# Designing a minibinder against 3-phosphoshikimate 1-carboxyvinyltransferase

A tryptophan, with its broad aromatic ring, was the most distinctive residue of the target site. It sat in a helix beside a leucine, in a site otherwise made largely of loops bearing arginines and hydrophobic side chains. The target was 3-phosphoshikimate 1-carboxyvinyltransferase from Sordariales, possibly just one domain of it, and the binder was a 77-residue miniprotein. All structures and effects on binding described here were computed, and none was measured in a laboratory.

Target sequence: MPIFSKPDAASSFPVDSTTPFRLIKAFYVNEGTEFSLTFTMTDVTTALEPLLSPFILVETPPSLLEAAKSAAASAATPTLQFKRPNRLSRTWTALDPVSGHVVAESSNPLWSLGKWTIKFPPLNPASISPHSEHDIILHPAGVAARADEFVKDSVPCFWDMLDGRRLCKLYRASDGKKVETARFVGASVRGREGVLLIGEDDQGERRADEVVVMVTLVAVLNRSDSFRA

Starting binder: MEELVRILMKLKREGDTEGLKELMRRVFEKLGLTEEFLEAIMEVLMETEDEKIIEQYFRQLAKDLEAMGYTFEDVMS

Predicted complex (target, then binder):
Amino acid sequence: MPIFSKPDAASSFPVDSTTPFRLIKAFYVNEGTEFSLTFTMTDVTTALEPLLSPFILVETPPSLLEAAKSAAASAATPTLQFKRPNRLSRTWTALDPVSGHVVAESSNPLWSLGKWTIKFPPLNPASISPHSEHDIILHPAGVAARADEFVKDSVPCFWDMLDGRRLCKLYRASDGKKVETARFVGASVRGREGVLLIGEDDQGERRADEVVVMVTLVAVLNRSDSFRA
Amino acid sequence: MEELVRILMKLKREGDTEGLKELMRRVFEKLGLTEEFLEAIMEVLMETEDEKIIEQYFRQLAKDLEAMGYTFEDVMS
Repeated sequence: MPIFSKPDAASSFPVDSTTPFRLIKAFYVNEGTEFSLTFTMTDVTTALEPLLSPFILVETPPSLLEAAKSAAASAATPTLQFKRPNRLSRTWTALDPVSGHVVAESSNPLWSLGKWTIKFPPLNPASISPHSEHDIILHPAGVAARADEFVKDSVPCFWDMLDGRRLCKLYRASDGKKVETARFVGASVRGREGVLLIGEDDQGERRADEVVVMVTLVAVLNRSDSFRA
Repeated sequence: MEELVRILMKLKREGDTEGLKELMRRVFEKLGLTEEFLEAIMEVLMETEDEKIIEQYFRQLAKDLEAMGYTFEDVMS
């Protein structure tokens, strides 16, 4: 059973700067604008490997986004496609474009005050486990609402917006510390275009499920300045 | 809150953009939403022709207000 004393306890943990961030996957995010009805995430790992080290430095290489965009333009099929029915909808569906399976459905009703609910419907065939057995609920963390917190497999996780949408980091709680497991490097504050980097810690823990990382990032990128801070 | 939805739909159908925006501002203030977001939503509402989509959106706003404990009178006063 997970033990949470308070909603923001894990977000207060010190960052574990001794755990290396080992790059596993990279995705180009082509989200467009807040009025777009679709966007995609495309695996660009092979193309970006020569530009990146296993230990991501403070600054992003200037060529990272252009390399990711070029690689994504050459790819035959995105890894995930996200859709909503109209520009007023606050519901997104995540699809595997090869199989047509709905891998996740997310919603953010206005009364929820920034809360996002992500559901993982059963996959076919039934022998394939969903990416999460339970709904994932992202909550704004703290009064400033700069972070979004959720729990996956009894492990507290949260996205921190360190420079708005230009730099977001996903942390996992581990032994009273928080360990970076993913990083989003955005092109701008408006277009939500960018590169998602997924890493593995070397504490012997399993890496975050890449689909869970991708769909929770959608919640972070679609947070707007709609609510008073 | 059926009255609120009816009034919002009437203002939209009549093309009373300023009246619609003012009532939407009252709704947004109760929901804690910003003027910037109001401006963005108004642009989408003016560009949307399908009245079913617009009515569905207004009904969702009404449900959001009810979930927060507001009445029609609270919004209109």

Each design was made from the best one so far, called the reference, and compared with it. The starting binder was the first reference. The prediction could not place it reliably on the target, so its residues had no dependable contacts.

## Binder helices 3 and 4 and the neighbouring loop

The first design, p.Glu36Leu, replaced an acidic side chain in helix 3 with a hydrophobic one. Predicted affinity was essentially unchanged, and the substitution was not kept. The binder's position remained uncertain, leaving no contacts to interpret.

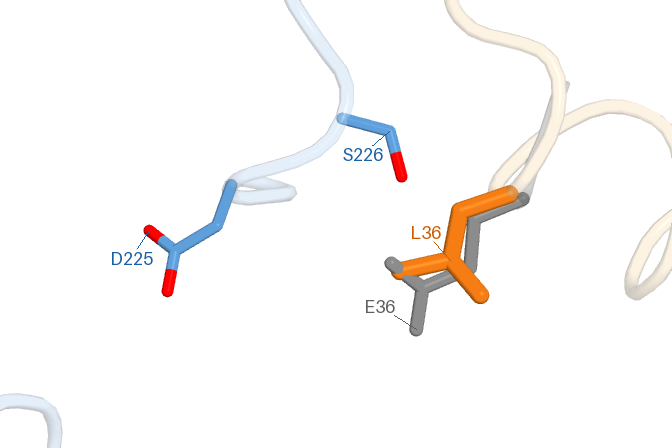
The binder's p.Glu36Leu near target Asp225 and Ser226, with the old side chain in gray, the new one in orange and target residues in blue. Each close-up shows one of several predicted models, with close polar atoms joined by dashes; the text follows the consensus of the predictions, so the two can differ.

In helix 4, p.Tyr57Met exchanged an aromatic ring, with no known partner yet, for a flexible chain. This design was a poorer predicted binder and was dropped. It too lacked a trustworthy placement, so the cause was unclear.

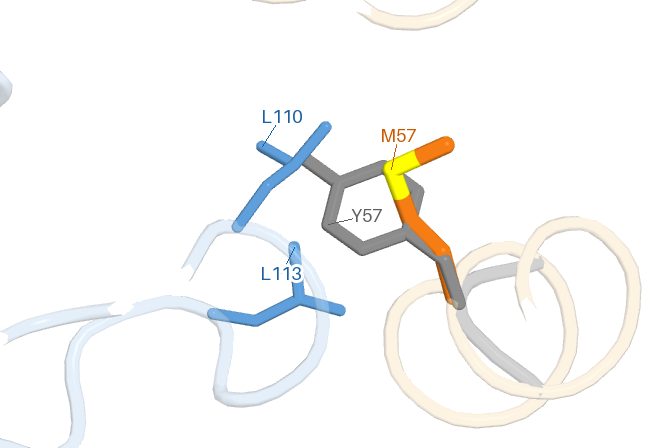
The binder's p.Tyr57Met near target Leu110 and Leu113, with the old binder superimposed on the new pose.

Next, p.Phe37Val/p.Asp64Tyr removed a ring from helix 3 and added one to helix 4, again at positions without established contacts. The pair came out behind in the prediction and was discarded. No reliable complex emerged, and the effects of the two substitutions could not be separated.

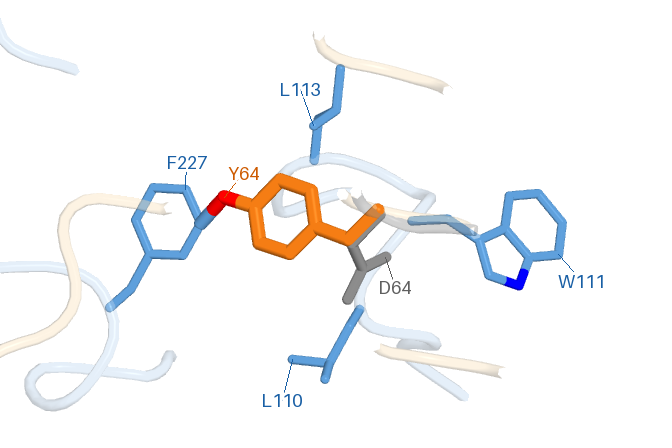
The binder's p.Asp64Tyr near target Leu110, Trp111, Leu113 and Phe227, with the old binder superimposed on the new pose.

The substitution p.Thr34Ser took a methyl group from a loop residue whose partners were still unknown. The prediction put it about level with the reference, which stayed in place. The serine only grazed target Ser226 and Arg228.

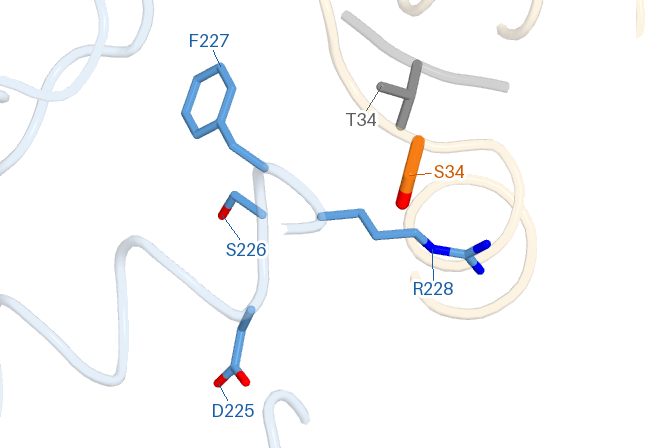
The binder's p.Thr34Ser beside target Asp225, Ser226, Phe227 and Arg228.

With p.Glu47Asp, an acidic residue of helix 3, also without a defined partner, became shorter but kept its charge. Predicted affinity hardly moved, and Glu47 was retained. The aspartate formed a salt bridge with target Arg87, but since either acid can pair with arginine, shortening it may have offered little.

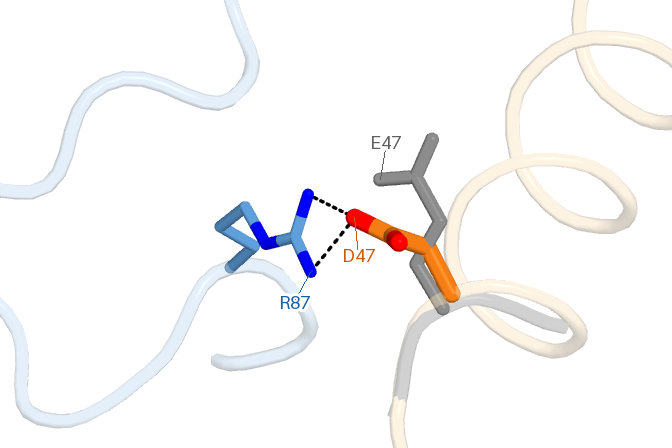
The binder's p.Glu47Asp beside target Arg87.

The design p.Phe37Thr/p.Val44Leu altered two helix 3 residues that had no assigned contacts, shrinking one and enlarging the other. It proved a poorer predicted binder and was set aside. Its placement was unreliable, and neither substitution could be blamed individually.

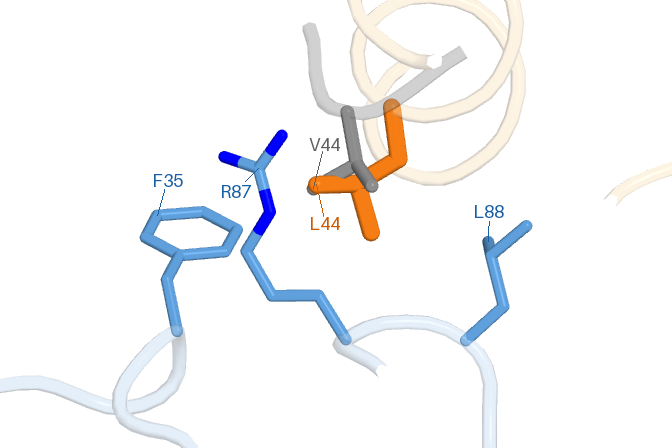
The binder's p.Val44Leu near target Phe35, Arg87 and Leu88.

## The face of helix 3

The substitution p.Phe37Tyr added a hydroxyl to the ring at binder position 37, which still had no dependable partner. The modelled interface improved, and this design became the reference. Tyr37 rested against target Ser226 and formed a hydrogen bond with target Arg90. A ring with a polar tip plausibly suited this polar spot and helped settle the binder in one orientation.

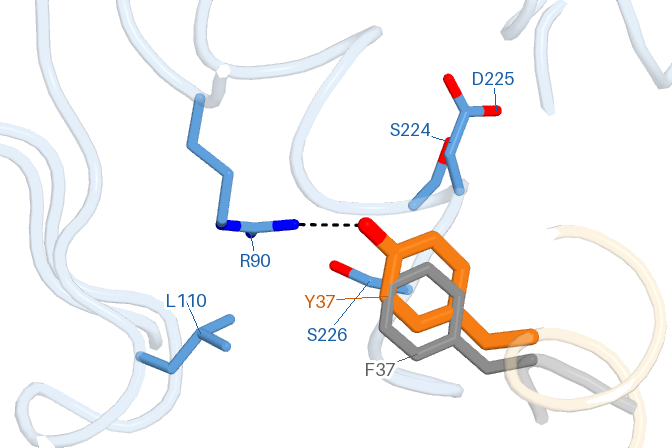
The binder's p.Phe37Tyr among target Arg90, Leu110, Ser224, Asp225 and Ser226.

Then p.Tyr37Thr put a short hydroxyl-bearing side chain in place of the ring that touched target Ser226 and bonded to Arg90. Predicted affinity was far lower, so Tyr37 stayed. The binder could no longer be placed with confidence. A hydroxyl alone was apparently insufficient, probably because threonine lacked the reach and surface of a ring.

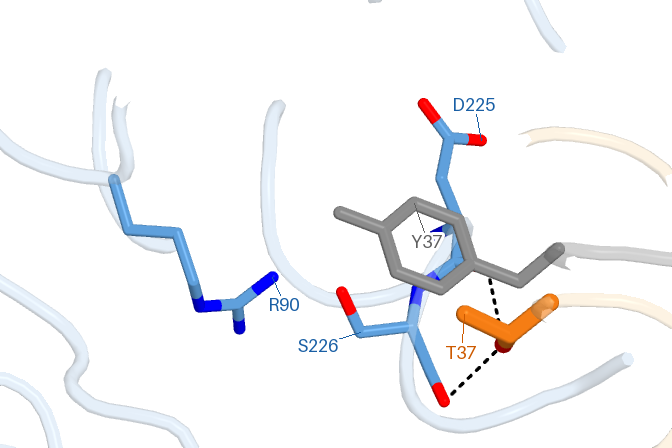
The binder's p.Tyr37Thr near target Arg90, Asp225 and Ser226.

One helical turn along, p.Ala40Val enlarged a residue that lay against target Phe35. The design came out ahead in the prediction and took over as the reference. Val40 touched target Glu34 as well as Phe35, while binder Glu43 gained contact with Phe35 and binder Thr34 with target Phe227. The extra methyl groups likely filled space beside the aromatic ring and gave a snugger fit.

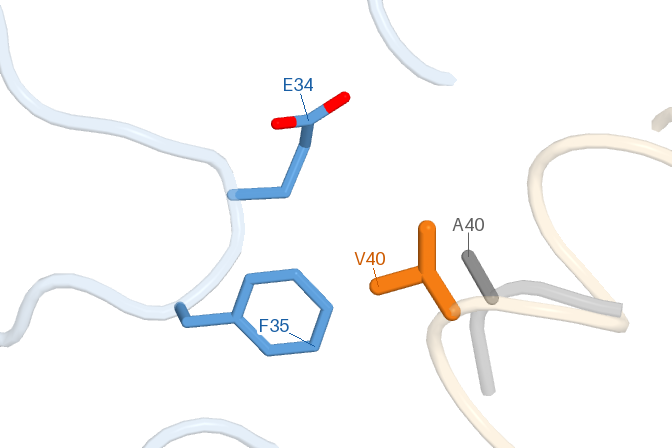
The binder's p.Ala40Val beside target Glu34 and Phe35.

With Val40 present, p.Tyr37Phe removed the hydroxyl from the residue contacting target Arg90 and Ser226. The modelled interface deteriorated, and the tyrosine was kept. Phenylalanine still leaned on Ser226 but could not bond to Arg90, which suggested that hydrogen bonding contributed something beyond the ring's bulk.

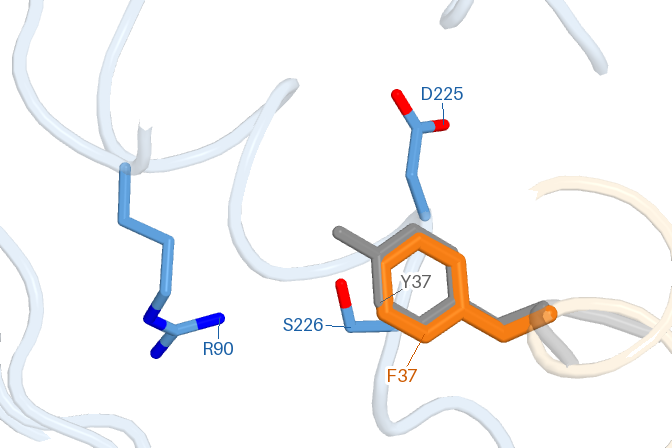
The binder's p.Tyr37Phe near target Arg90, Asp225 and Ser226.

## The binder loop along target Ser226 to Arg228

The substitution p.Thr34Glu introduced a long acidic side chain into the binder's loop. The threonine had shared a backbone-to-backbone hydrogen bond with target Ser226 and touched Phe227 and Arg228. The result was a poorer predicted binder, and it was not carried forward.

The glutamate preserved those contacts and added hydrogen bonds to the backbone of target Arg228 and Ala229. Elsewhere, binder Leu31 lost touch with target Leu110. That loss, or the cost of taking a charge out of water, may have outweighed the added bonds.

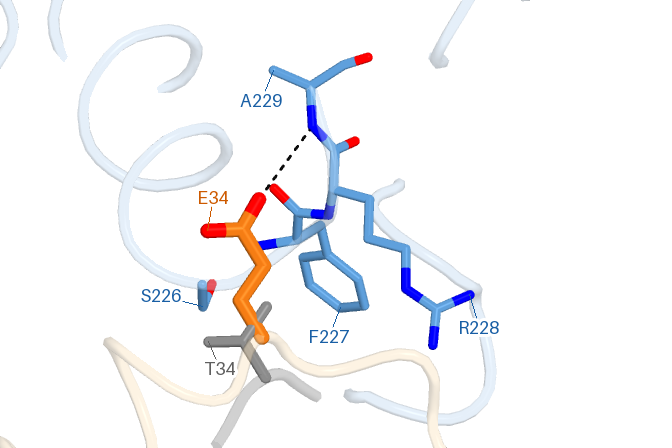
The binder's p.Thr34Glu beside target Ser226, Phe227, Arg228 and Ala229.

## Helix 4 and the target's leucines

In p.Ile53Leu/p.Tyr57Leu, two binder residues became leucine. Ile53 had lain against target Asn86, and Tyr57 against target Leu88. This design fell far behind in the prediction and was rejected. It lost any reliable position on the target even though both new side chains were hydrophobic. Shape probably mattered here, although the loss could not be assigned to either substitution.

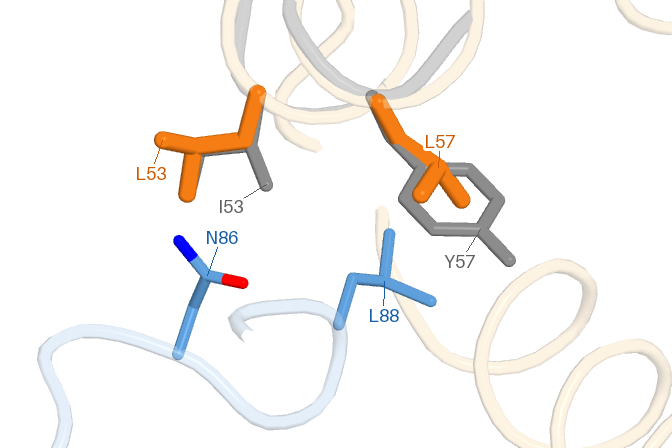
The binder's p.Ile53Leu/p.Tyr57Leu near target Asn86 and Leu88, with the variant superimposed on the earlier design's pose.

Further along the helix, p.Asp64Ala removed a carboxylate that sat against target Leu110. Predicted affinity was much higher, making this the new reference. Ala64 touched both Leu110 and target Trp111. Binder Ile53 now reached target Leu88, Tyr57 reached Leu110, and Gln60 formed a hydrogen bond with the Leu110 backbone. In exchange, binder Leu31 lost contact with Leu110, and Ala67 and Met68 with Trp111.

A charge is costly to bury against hydrophobic groups, so a small nonpolar residue likely let the helix seat more favorably. Leu31's contact was evidently dispensable in this arrangement.

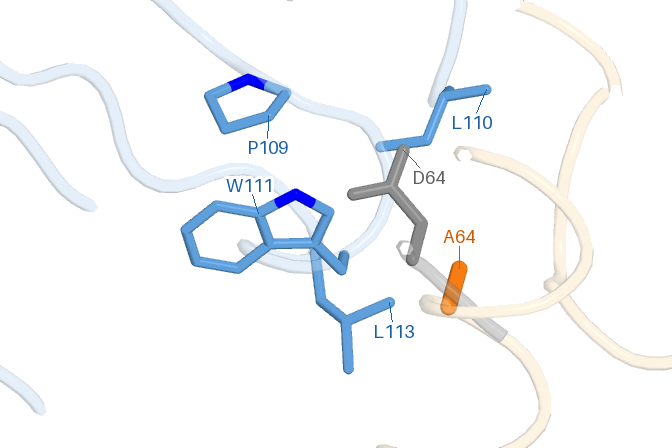
The binder's p.Asp64Ala among target Pro109, Leu110, Trp111 and Leu113.

## Where the loop meets helix 3

The design p.Thr34Ser/p.Tyr37His changed two nearby residues. Binder Thr34 had made its backbone bond with target Ser226 and touched Arg228, while Tyr37 had bonded to Arg90 and rested on Ser226. Together the substitutions gave a better predicted binder, and both entered the reference. Ser34 kept the threonine's contacts. His37 still lay against Ser226, but its hydrogen bond went to target Glu34. This comparison alone could not show which substitution helped.

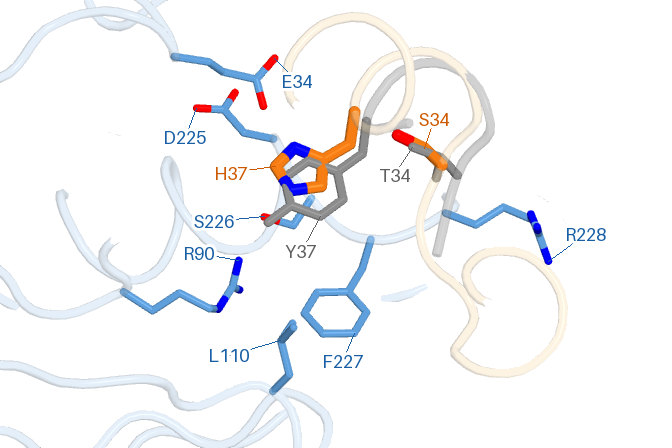
The binder's p.Thr34Ser/p.Tyr37His among target Glu34, Arg90, Leu110, Asp225, Ser226, Phe227 and Arg228.

Keeping Ser34, p.His37Tyr restored tyrosine in place of the histidine that contacted target Glu34 and Ser226. It came out behind in the prediction, and His37 remained. Tyrosine again bonded to Arg90 and touched Ser226, without the bond to Glu34. This isolated a preference for histidine, perhaps because its compact ring donated a well-placed hydrogen bond to the carboxylate. No separate benefit of Ser34 was established.

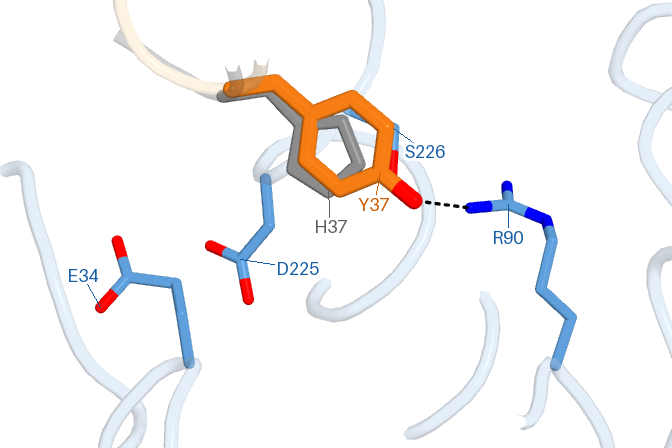
The binder's p.His37Tyr near target Glu34, Arg90, Asp225 and Ser226.

## The interface as a whole

The best design overall carried p.Thr34Ser/p.Phe37His/p.Ala40Val/p.Asp64Ala. It was a far better predicted binder than the starting sequence, and its interface was modelled with confidence.

Final binder: MEELVRILMKLKREGDTEGLKELMRRVFEKLGLSEEHLEVIMEVLMETEDEKIIEQYFRQLAKALEAMGYTFEDVMS

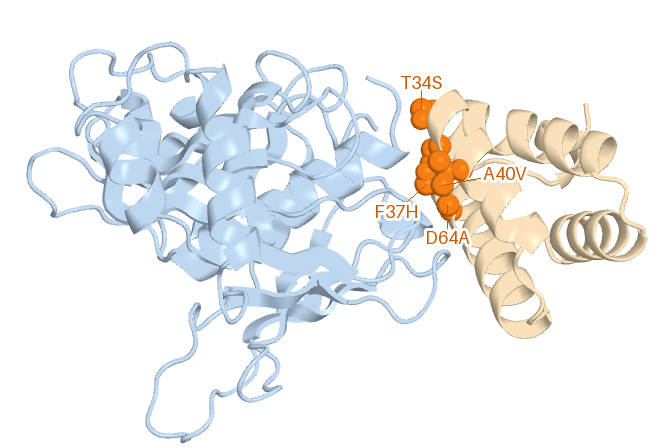
The whole final complex, with the target in pale blue, the binder in pale orange and side chains differing from the start as orange spheres.

The predictions favored nonpolar cover for the target's hydrophobic residues. Around target Leu110 and Trp111, that meant a small, uncharged residue at binder position 64, with Leu33, Tyr57, Gln60 and Leu61 also contacting the leucine. Target Leu88 was covered by binder Ile41, Val44, Leu45, Ile53 and Tyr57. Beside target Phe35, valine suited position 40 better than alanine.

At the polar parts of the site, the predictions favored a ring able to form a hydrogen bond at binder position 37: histidine first, then tyrosine. Serine or threonine served at position 34, where the loop bonded to the target through its backbone, as did Gly32. An acid at position 47 paired with target Arg87.

The predictions argued against aspartate at binder position 64, glutamate at 34, threonine or an unmodified phenyl ring at 37, and replacing Tyr57 with methionine or both Ile53 and Tyr57 with leucine.